Scientist: A phenylalanine sits among the acidic residues of this helical site on a DUF7344 domain-containing protein from Halobacteria. The target reads: MRYEDEKKFQRNNYYRDPPVALMETLDEIFSLFSEERRRYVLYYLDQVGGKVSIDELVEQIHDWETSSSHDSAPPDEFEKITISLGHNHLPQIEDATHIEFQRENEQIWISSLSVETDVLLSVSKAIEQPSNSTDINLGTDP

The starting nanobody, numbered sequentially rather than by an antibody scheme, reads: EVQLVESGGGVVQPGGSLRLSCVASRIDSSIGIMAWYRQTPGNQRDWLATITSSGRTFYADSVKGRFTVSRDNAKNTVYLQMNSLRPEDTALYYCRDLLLQYWGQGTLVTVSS

Predicted starting complex, target first:
């Protein structure tokens, strides 16, 4: 992961303020995590660690959002999820410089993350604890 | 490239049943998340039911218990079984592939006494 290696080398420079580009990168990382649905996209792509169909992603997001809401009955939000992924969340992830996002033949995956993004993803996931029947018991570290 | 064709509509008496079919012609993969809608003149299309790729089903309150959505992935087909039909179920019924955002031409269901 060349991008993470470059950022790691820059972290050892204590003599100067970080470049403006580095400060904007941190803003980009936090912006990427500013919306719950976009965080759920990142959690699932990282959890699978490989190719994911968009339909599979939509179904998982729906399940997590239904479980995280305090509504007594889940509405059918599949159309809204699909639209927001196509017009908002996936384009923003694709444009992020600290994520290598890939798309091929209706499948998507993350091929690499910067160290900073990986840390924030792990922390935010631990705080939010997205759950459905299959995810409740997956909290064990190796 | 993808076309959705609904069929199975017709005239039925109140309390009767109909089964609608939606066939997706030619896609490179199996059908994804599919939904049924209906429309009466002068109104927006109302969501009725959704079936996911894994086979989970969701229903609008107005049809829960009376309608059942199912799928046959080998035939790229989704079905809507409609039981205990009422005159207010009279409408043009559509299926939709949520990813591709295509609509079919619709199939007319008339429930008349």
């Amino acid at each position: 992961m060349r991008y993470e290696d470059e950022k790691k080398f820059q972290r050892n420079n204590y003599y100067r303020d970080p470049p403006v580009a580095l400060m904007e990168t941190l803003d980009e990382i936090f912006s990427l995590f500013s919306e719950e649905r976009r965080r759920y996209v990142l959690y699932y792509l990282d959890q699978v660690g490989g190719k994911v169909s968009i339909d599979e992603l939509v179904e998982q997001i729906h399940d997590w959002e239904t479980s995280s809401s305090h509504d007594s009955a889940p509405p059918d939000e599949f159309e809204k999820i699909t639209i927001s992924l196509g017009h908002n969340h996936l384009p923003q992830i694709e444009d992020a410089t600290h994520i290598e996002f890939q798309r091929e033949n209706e499948q998507i995956w993350i091929s690499s993350l910067s160290v900073e993004t990986d840390v924030l993803l792990s922390v935010s996931k631990a705080i939010e604890q997205p759950s459905n029947s299959t995810d409740i018991n997956l909290g064990t570290d190796p | 490239e993808v076309q959705l064709v609904e069929s199975g509509g017709g005239v039925v008496q109140p309390g009767g049943s109909l089964r609608l079919s939606c066939v997706a012609s030619r896609i490179d993969s199996s059908i994804g998340i599919m939904a049924w809608y209906r429309q009466t003149p002068g109104n927006q299309r109302d969501w009725l039911a959704t079936i996911t790729s894994s086979g989970r089903t969701f229903y609008a309150d107005s049809v829960k218990g009376r309608f059942t959505v199912s799928r046959d992935n080998a035939k790229n087909t989704v079905y809507l079984q409609m039981n205990s039909l009422r005159p207010e179920d009279t409408a043009l019924y559509y299926c939709r592939d949520l990813l591709l955002q295509y609509w079919g031409q619709g199939t007319l269901v008339t429930v008349s006494s």

How do they meet?

Colleague: Every structure and verdict here comes from computation, not measurement. That phenylalanine, target F78, is surrounded by binder I33, T50, T52, F58 and L98. Binder R56 forms salt bridges with target E59 and D63, and binder R96 with target E79.

Scientist: What does the binder mutant I33→L + S54→N + L98→S + L99→F do?

Colleague: It ranks far worse, with no reliable pose. The original I33, L98 and L99 cover a greasy patch including target I54, V58 and F78, and reshaping them together may spoil the fit.

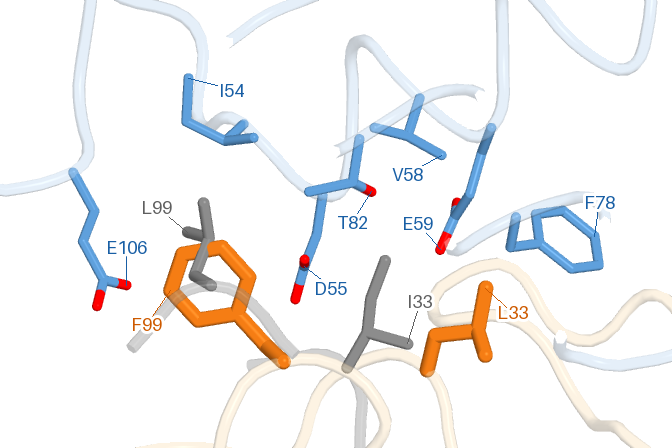
I33→L and L99→F near target I54, V58 and F78, with old side chains gray, new ones orange and target residues blue. These views use one predicted model apiece and draw its polar contacts as dashes; only those that persist from model to model count as bonds in the text.

Scientist: And G32→D + I33→V + L98→F + L99→K?

Colleague: The calculation strongly disfavors it and cannot place it confidently. Aspartate might repel target D55, which binder G32 grazes, while lysine brings charge where leucine meets target I54.

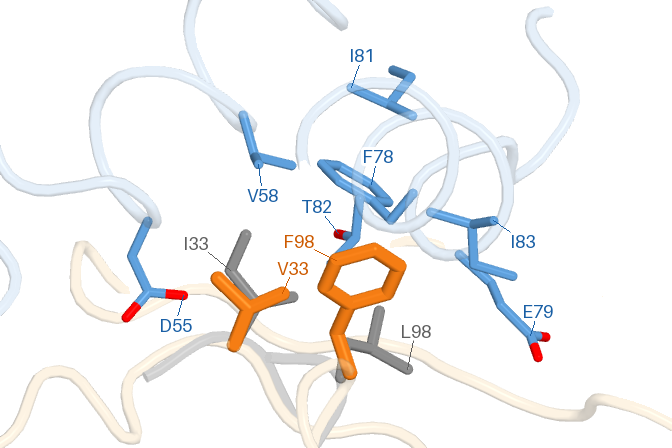
L98→F and I33→V, overlaid on the earlier pose, near target V58, F78 and E79.

Scientist: What about I33→K + S53→L + R56→S + L98→F?

Colleague: Far worse in rank, without a dependable pose. Serine cannot replace binder R56's salt bridges, and lysine probably suits target V58 and F78 poorly.

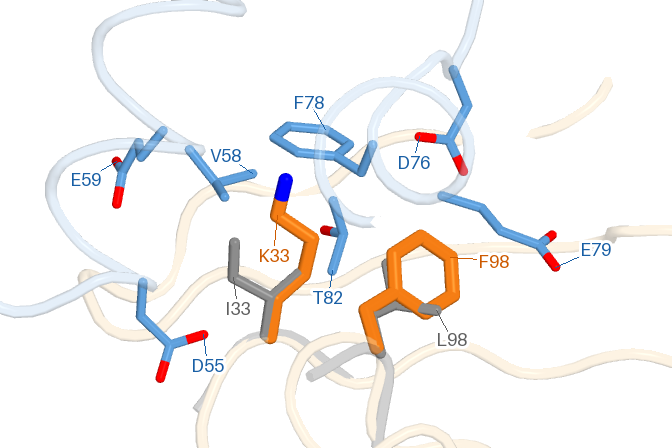
I33→K and L98→F, overlaid on the earlier pose, near target D55, V58 and F78.

Scientist: Next, S29→G + G32→I?

Colleague: It is heavily disfavored, and its placement is uncertain. These CDR1 positions only brush target E106 and D55, so contacts don't explain it. The loop's shape may change.

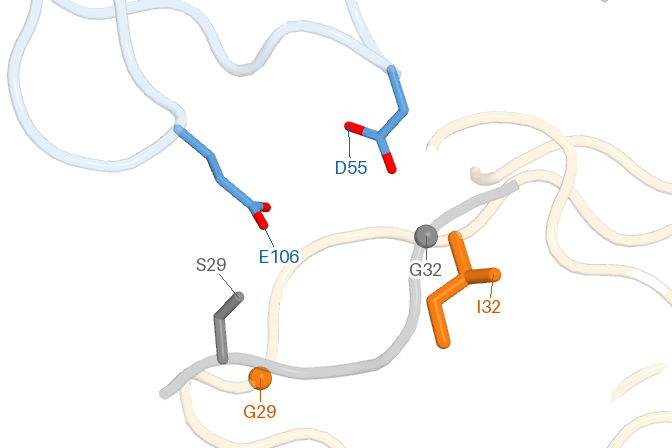
G32→I and S29→G beside target D55 and E106.

Scientist: How does I33→S + T52→Y + R96→Q + L99→M fare?

Colleague: It ranks far worse, and no clear complex emerges. Glutamine lacks the charge that pairs with target E79, and tyrosine may crowd the spot where binder T52 meets target E59 and F78.

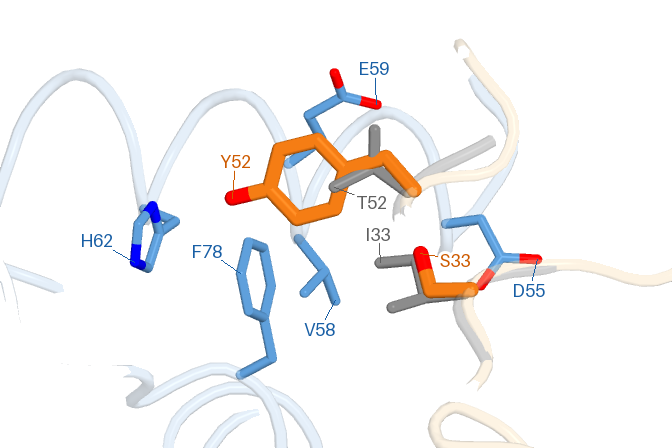
T52→Y and I33→S, overlaid on the earlier pose, near target V58, E59 and F78.

Scientist: And G32→H + T52→S + S54→N + R56→Y?

Colleague: Strongly disfavored, with no trustworthy pose. Binder T52, S54 and R56 all hold target E59, so changing them together plausibly dismantles that polar network.

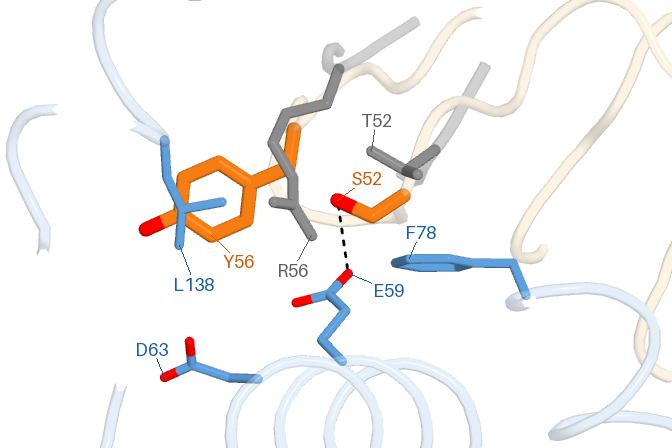
T52→S and R56→Y near target E59, D63 and F78.

Scientist: What happens with S54→P + L99→G?

Colleague: This ranks far worse and finds no convincing pose. Proline cannot donate a hydrogen bond to target E59, and glycine has no side chain to cover target I54.

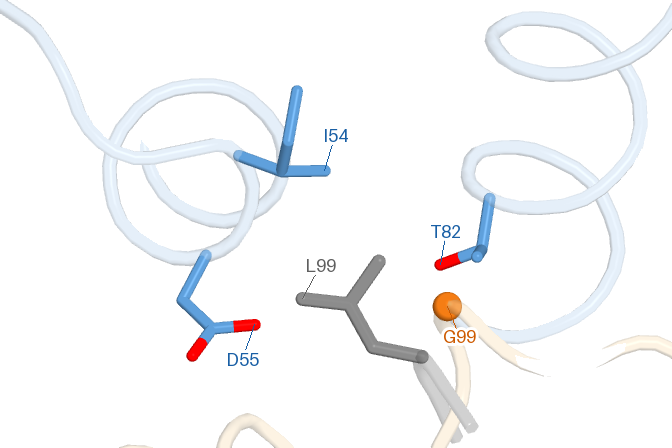
L99→G near target I54, D55 and T82.

Scientist: Then I33→H + R56→S + L98→G?

Colleague: The calculation disfavors it sharply, leaving the pose unresolved. It removes the charge facing target E59 and D63 and alters two hydrophobic neighbors of target F78. Either could matter.

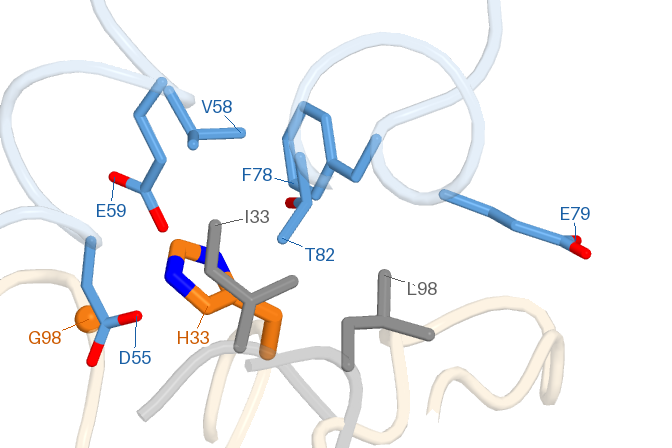
I33→H and L98→G near target V58, F78 and E79.

Scientist: What about R56→K + L99→V?

Colleague: It ranks far better and becomes the working design. Binder K56 keeps the salt bridge to target D63 but not E59, and binder V99 touches target D55 as well as I54. The pose shifts, bringing target E59 against binder I33 and into hydrogen bonds with the backbone of binder S53 and S54. Slightly smaller side chains of similar chemistry may permit that resettling, though neither substitution is isolated.

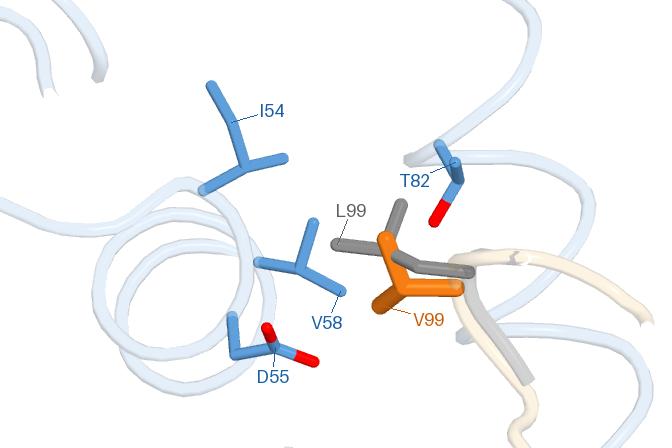
L99→V, with the old binder overlaid on the new pose, near target I54, D55 and V58.

Scientist: From there, T52→H + S54→N + L98→S?

Colleague: Heavily disfavored, with no reliable placement. Both hydroxyls that bond to target E59 disappear, as does the leucine resting on target P75 and F78.

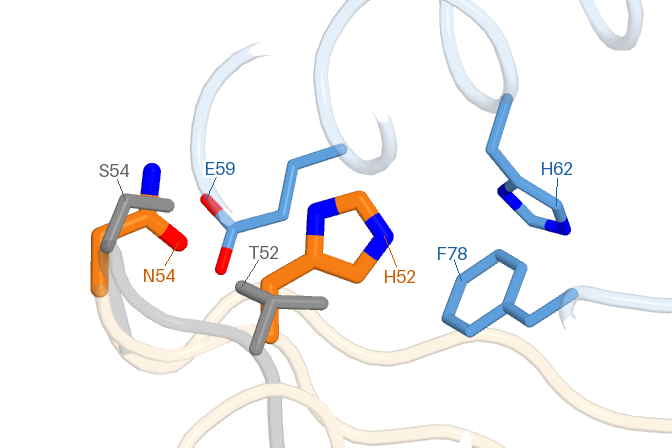
T52→H and S54→N near target E59, H62 and F78.

Scientist: And G32→M + L98→V?

Colleague: The ranking is about level, so neither is kept. Methionine only skims target D55, as glycine does, so bulk at binder position 32 can be tolerated. Valine makes lighter contact than leucine with target P75 and F78, and binder I33 leaves target E59.

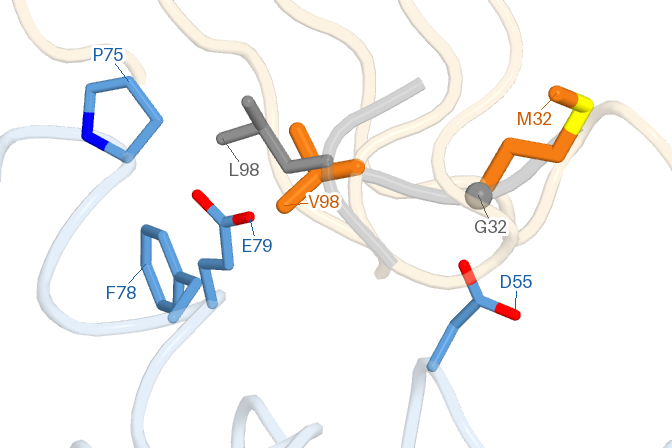
L98→V and G32→M near target D55, P75 and F78.

Scientist: How about S30→K + L98→W?

Colleague: It ranks far worse and lacks a credible pose. Binder S30 has no lasting contact, so suspicion falls on tryptophan, perhaps too large beside target P75 and F78.

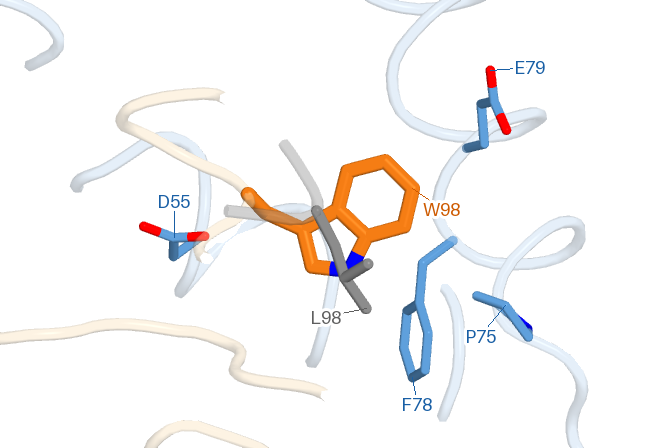
L98→W near target P75, F78 and E79.

Scientist: Next, I33→V + R96→F + L98→M?

Colleague: Strongly disfavored, though it still docks. Binder F96 merely rests against target E79, replacing a salt bridge. Binder V33 loses target V58 and the backbone bond to D55, and binder M98 loses target P75. A new hydrogen bond from binder S53 to target E59 apparently cannot compensate.

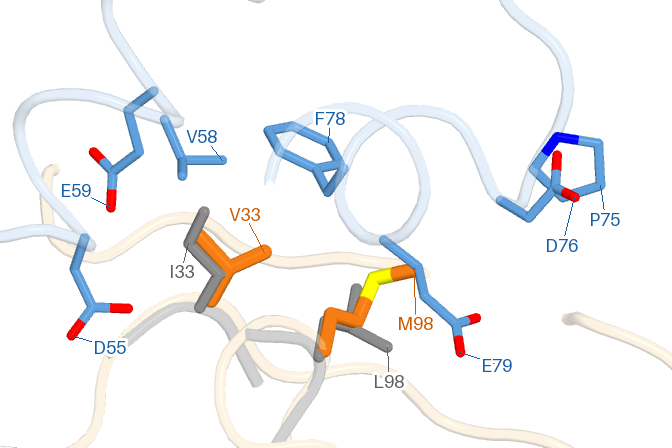
I33→V and L98→M near target V58, P75 and F78.

Scientist: And G32→L + T52→I?

Colleague: Its rank is far worse, its pose undetermined. Isoleucine keeps threonine's branching but lacks the hydroxyl for target E59. That seems the likelier cause, since binder position 32 tolerates methionine.

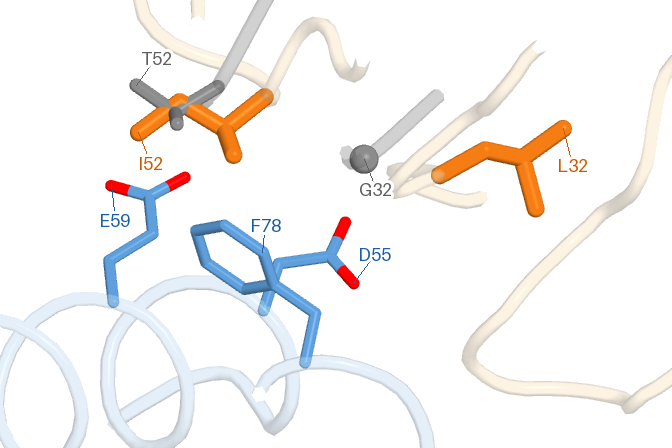
T52→I and G32→L near target D55, E59 and F78.

Scientist: What does F58→Y + Y59→R + L98→V + L100→Q give?

Colleague: The calculation favors it, making it the working design. Binder Y58 stays on target F78 and trades H62 for the loop residues D71 and A73. Binder R59 grazes target D71 and S72, and framework K64 gains a salt bridge to that D71. Binder V98 keeps target P75 and Q100 brushes target E106, while binder I33 leaves target E59. Engaging the loop may explain the gain.

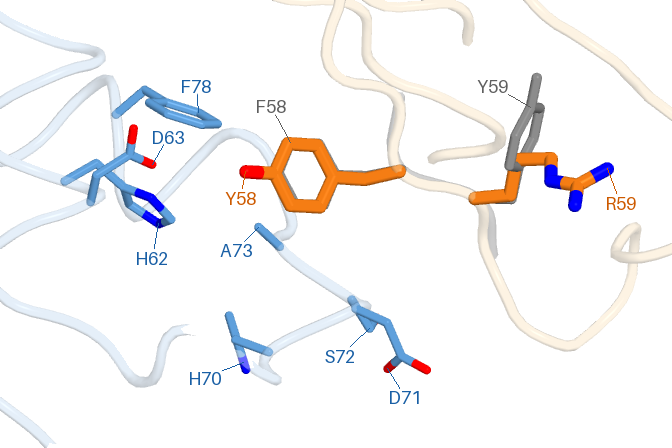
F58→Y and Y59→R near target D71, S72, A73 and F78.

Scientist: And S29→Y + I31→P + S53→R?

Colleague: It ranks better and is carried forward. Binder R53 exchanges serine's backbone bond to target E59 for a salt bridge with D55 and packing on E56. Binder I33 now packs on target D55 instead of hydrogen bonding to it, binder Q100 settles on target E106, and binder Y37 leaves target P75. An unfavorable approach of binder D97 to target D55 also disappears. Better charge matching is a plausible reason, although binder Y29 and P31, without steady contacts, could reshape CDR1.

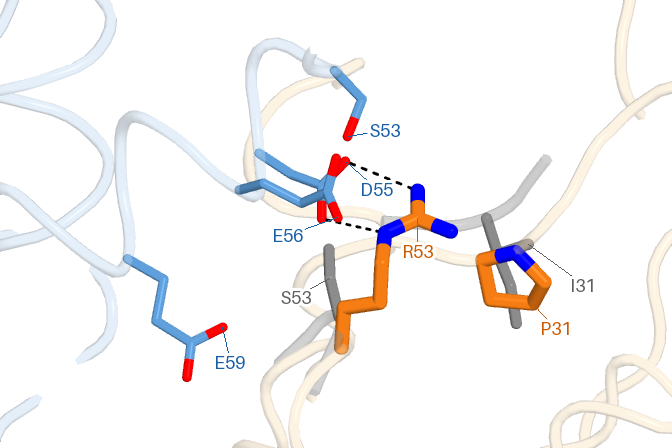
S53→R and I31→P near target D55, E56 and E59.

Scientist: Which design comes out on top?

Colleague: That one, which ranks far better than the start and has a confident predicted interface: EVQLVESGGGVVQPGGSLRLSCVASRIDYSPGIMAWYRQTPGNQRDWLATITRSGKTYRADSVKGRFTVSRDNAKNTVYLQMNSLRPEDTALYYCRDVVQQYWGQGTLVTVSS

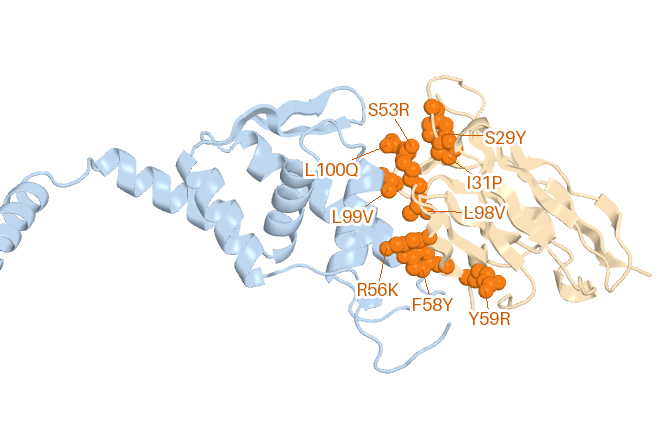
The final complex, with the target pale blue, the binder pale orange and side chains that differ from the start as orange spheres.

Scientist: So what does this target want?

Colleague: The predictions favor a hydrophobic center with a positive rim. Binder I33 and an aromatic residue at 58 cover target F78, while compact valines at 98 and 99 meet target P75 and I54, and framework W47 lies along the target's S72 to P75 stretch. Target E59 takes hydrogen bonds from the small hydroxyl residues at binder 52 and 54. Binder R53, K56, K64 and R96 pair with target D55, D63, D71 and E79, respectively.

The calculation disfavors mutants that remove the charge at binder 56 or 96, replace I33, T52 or S54, or put aromatics or glycine at 98 or 99. These substitutions always come in groups, so each individual preference remains an inference.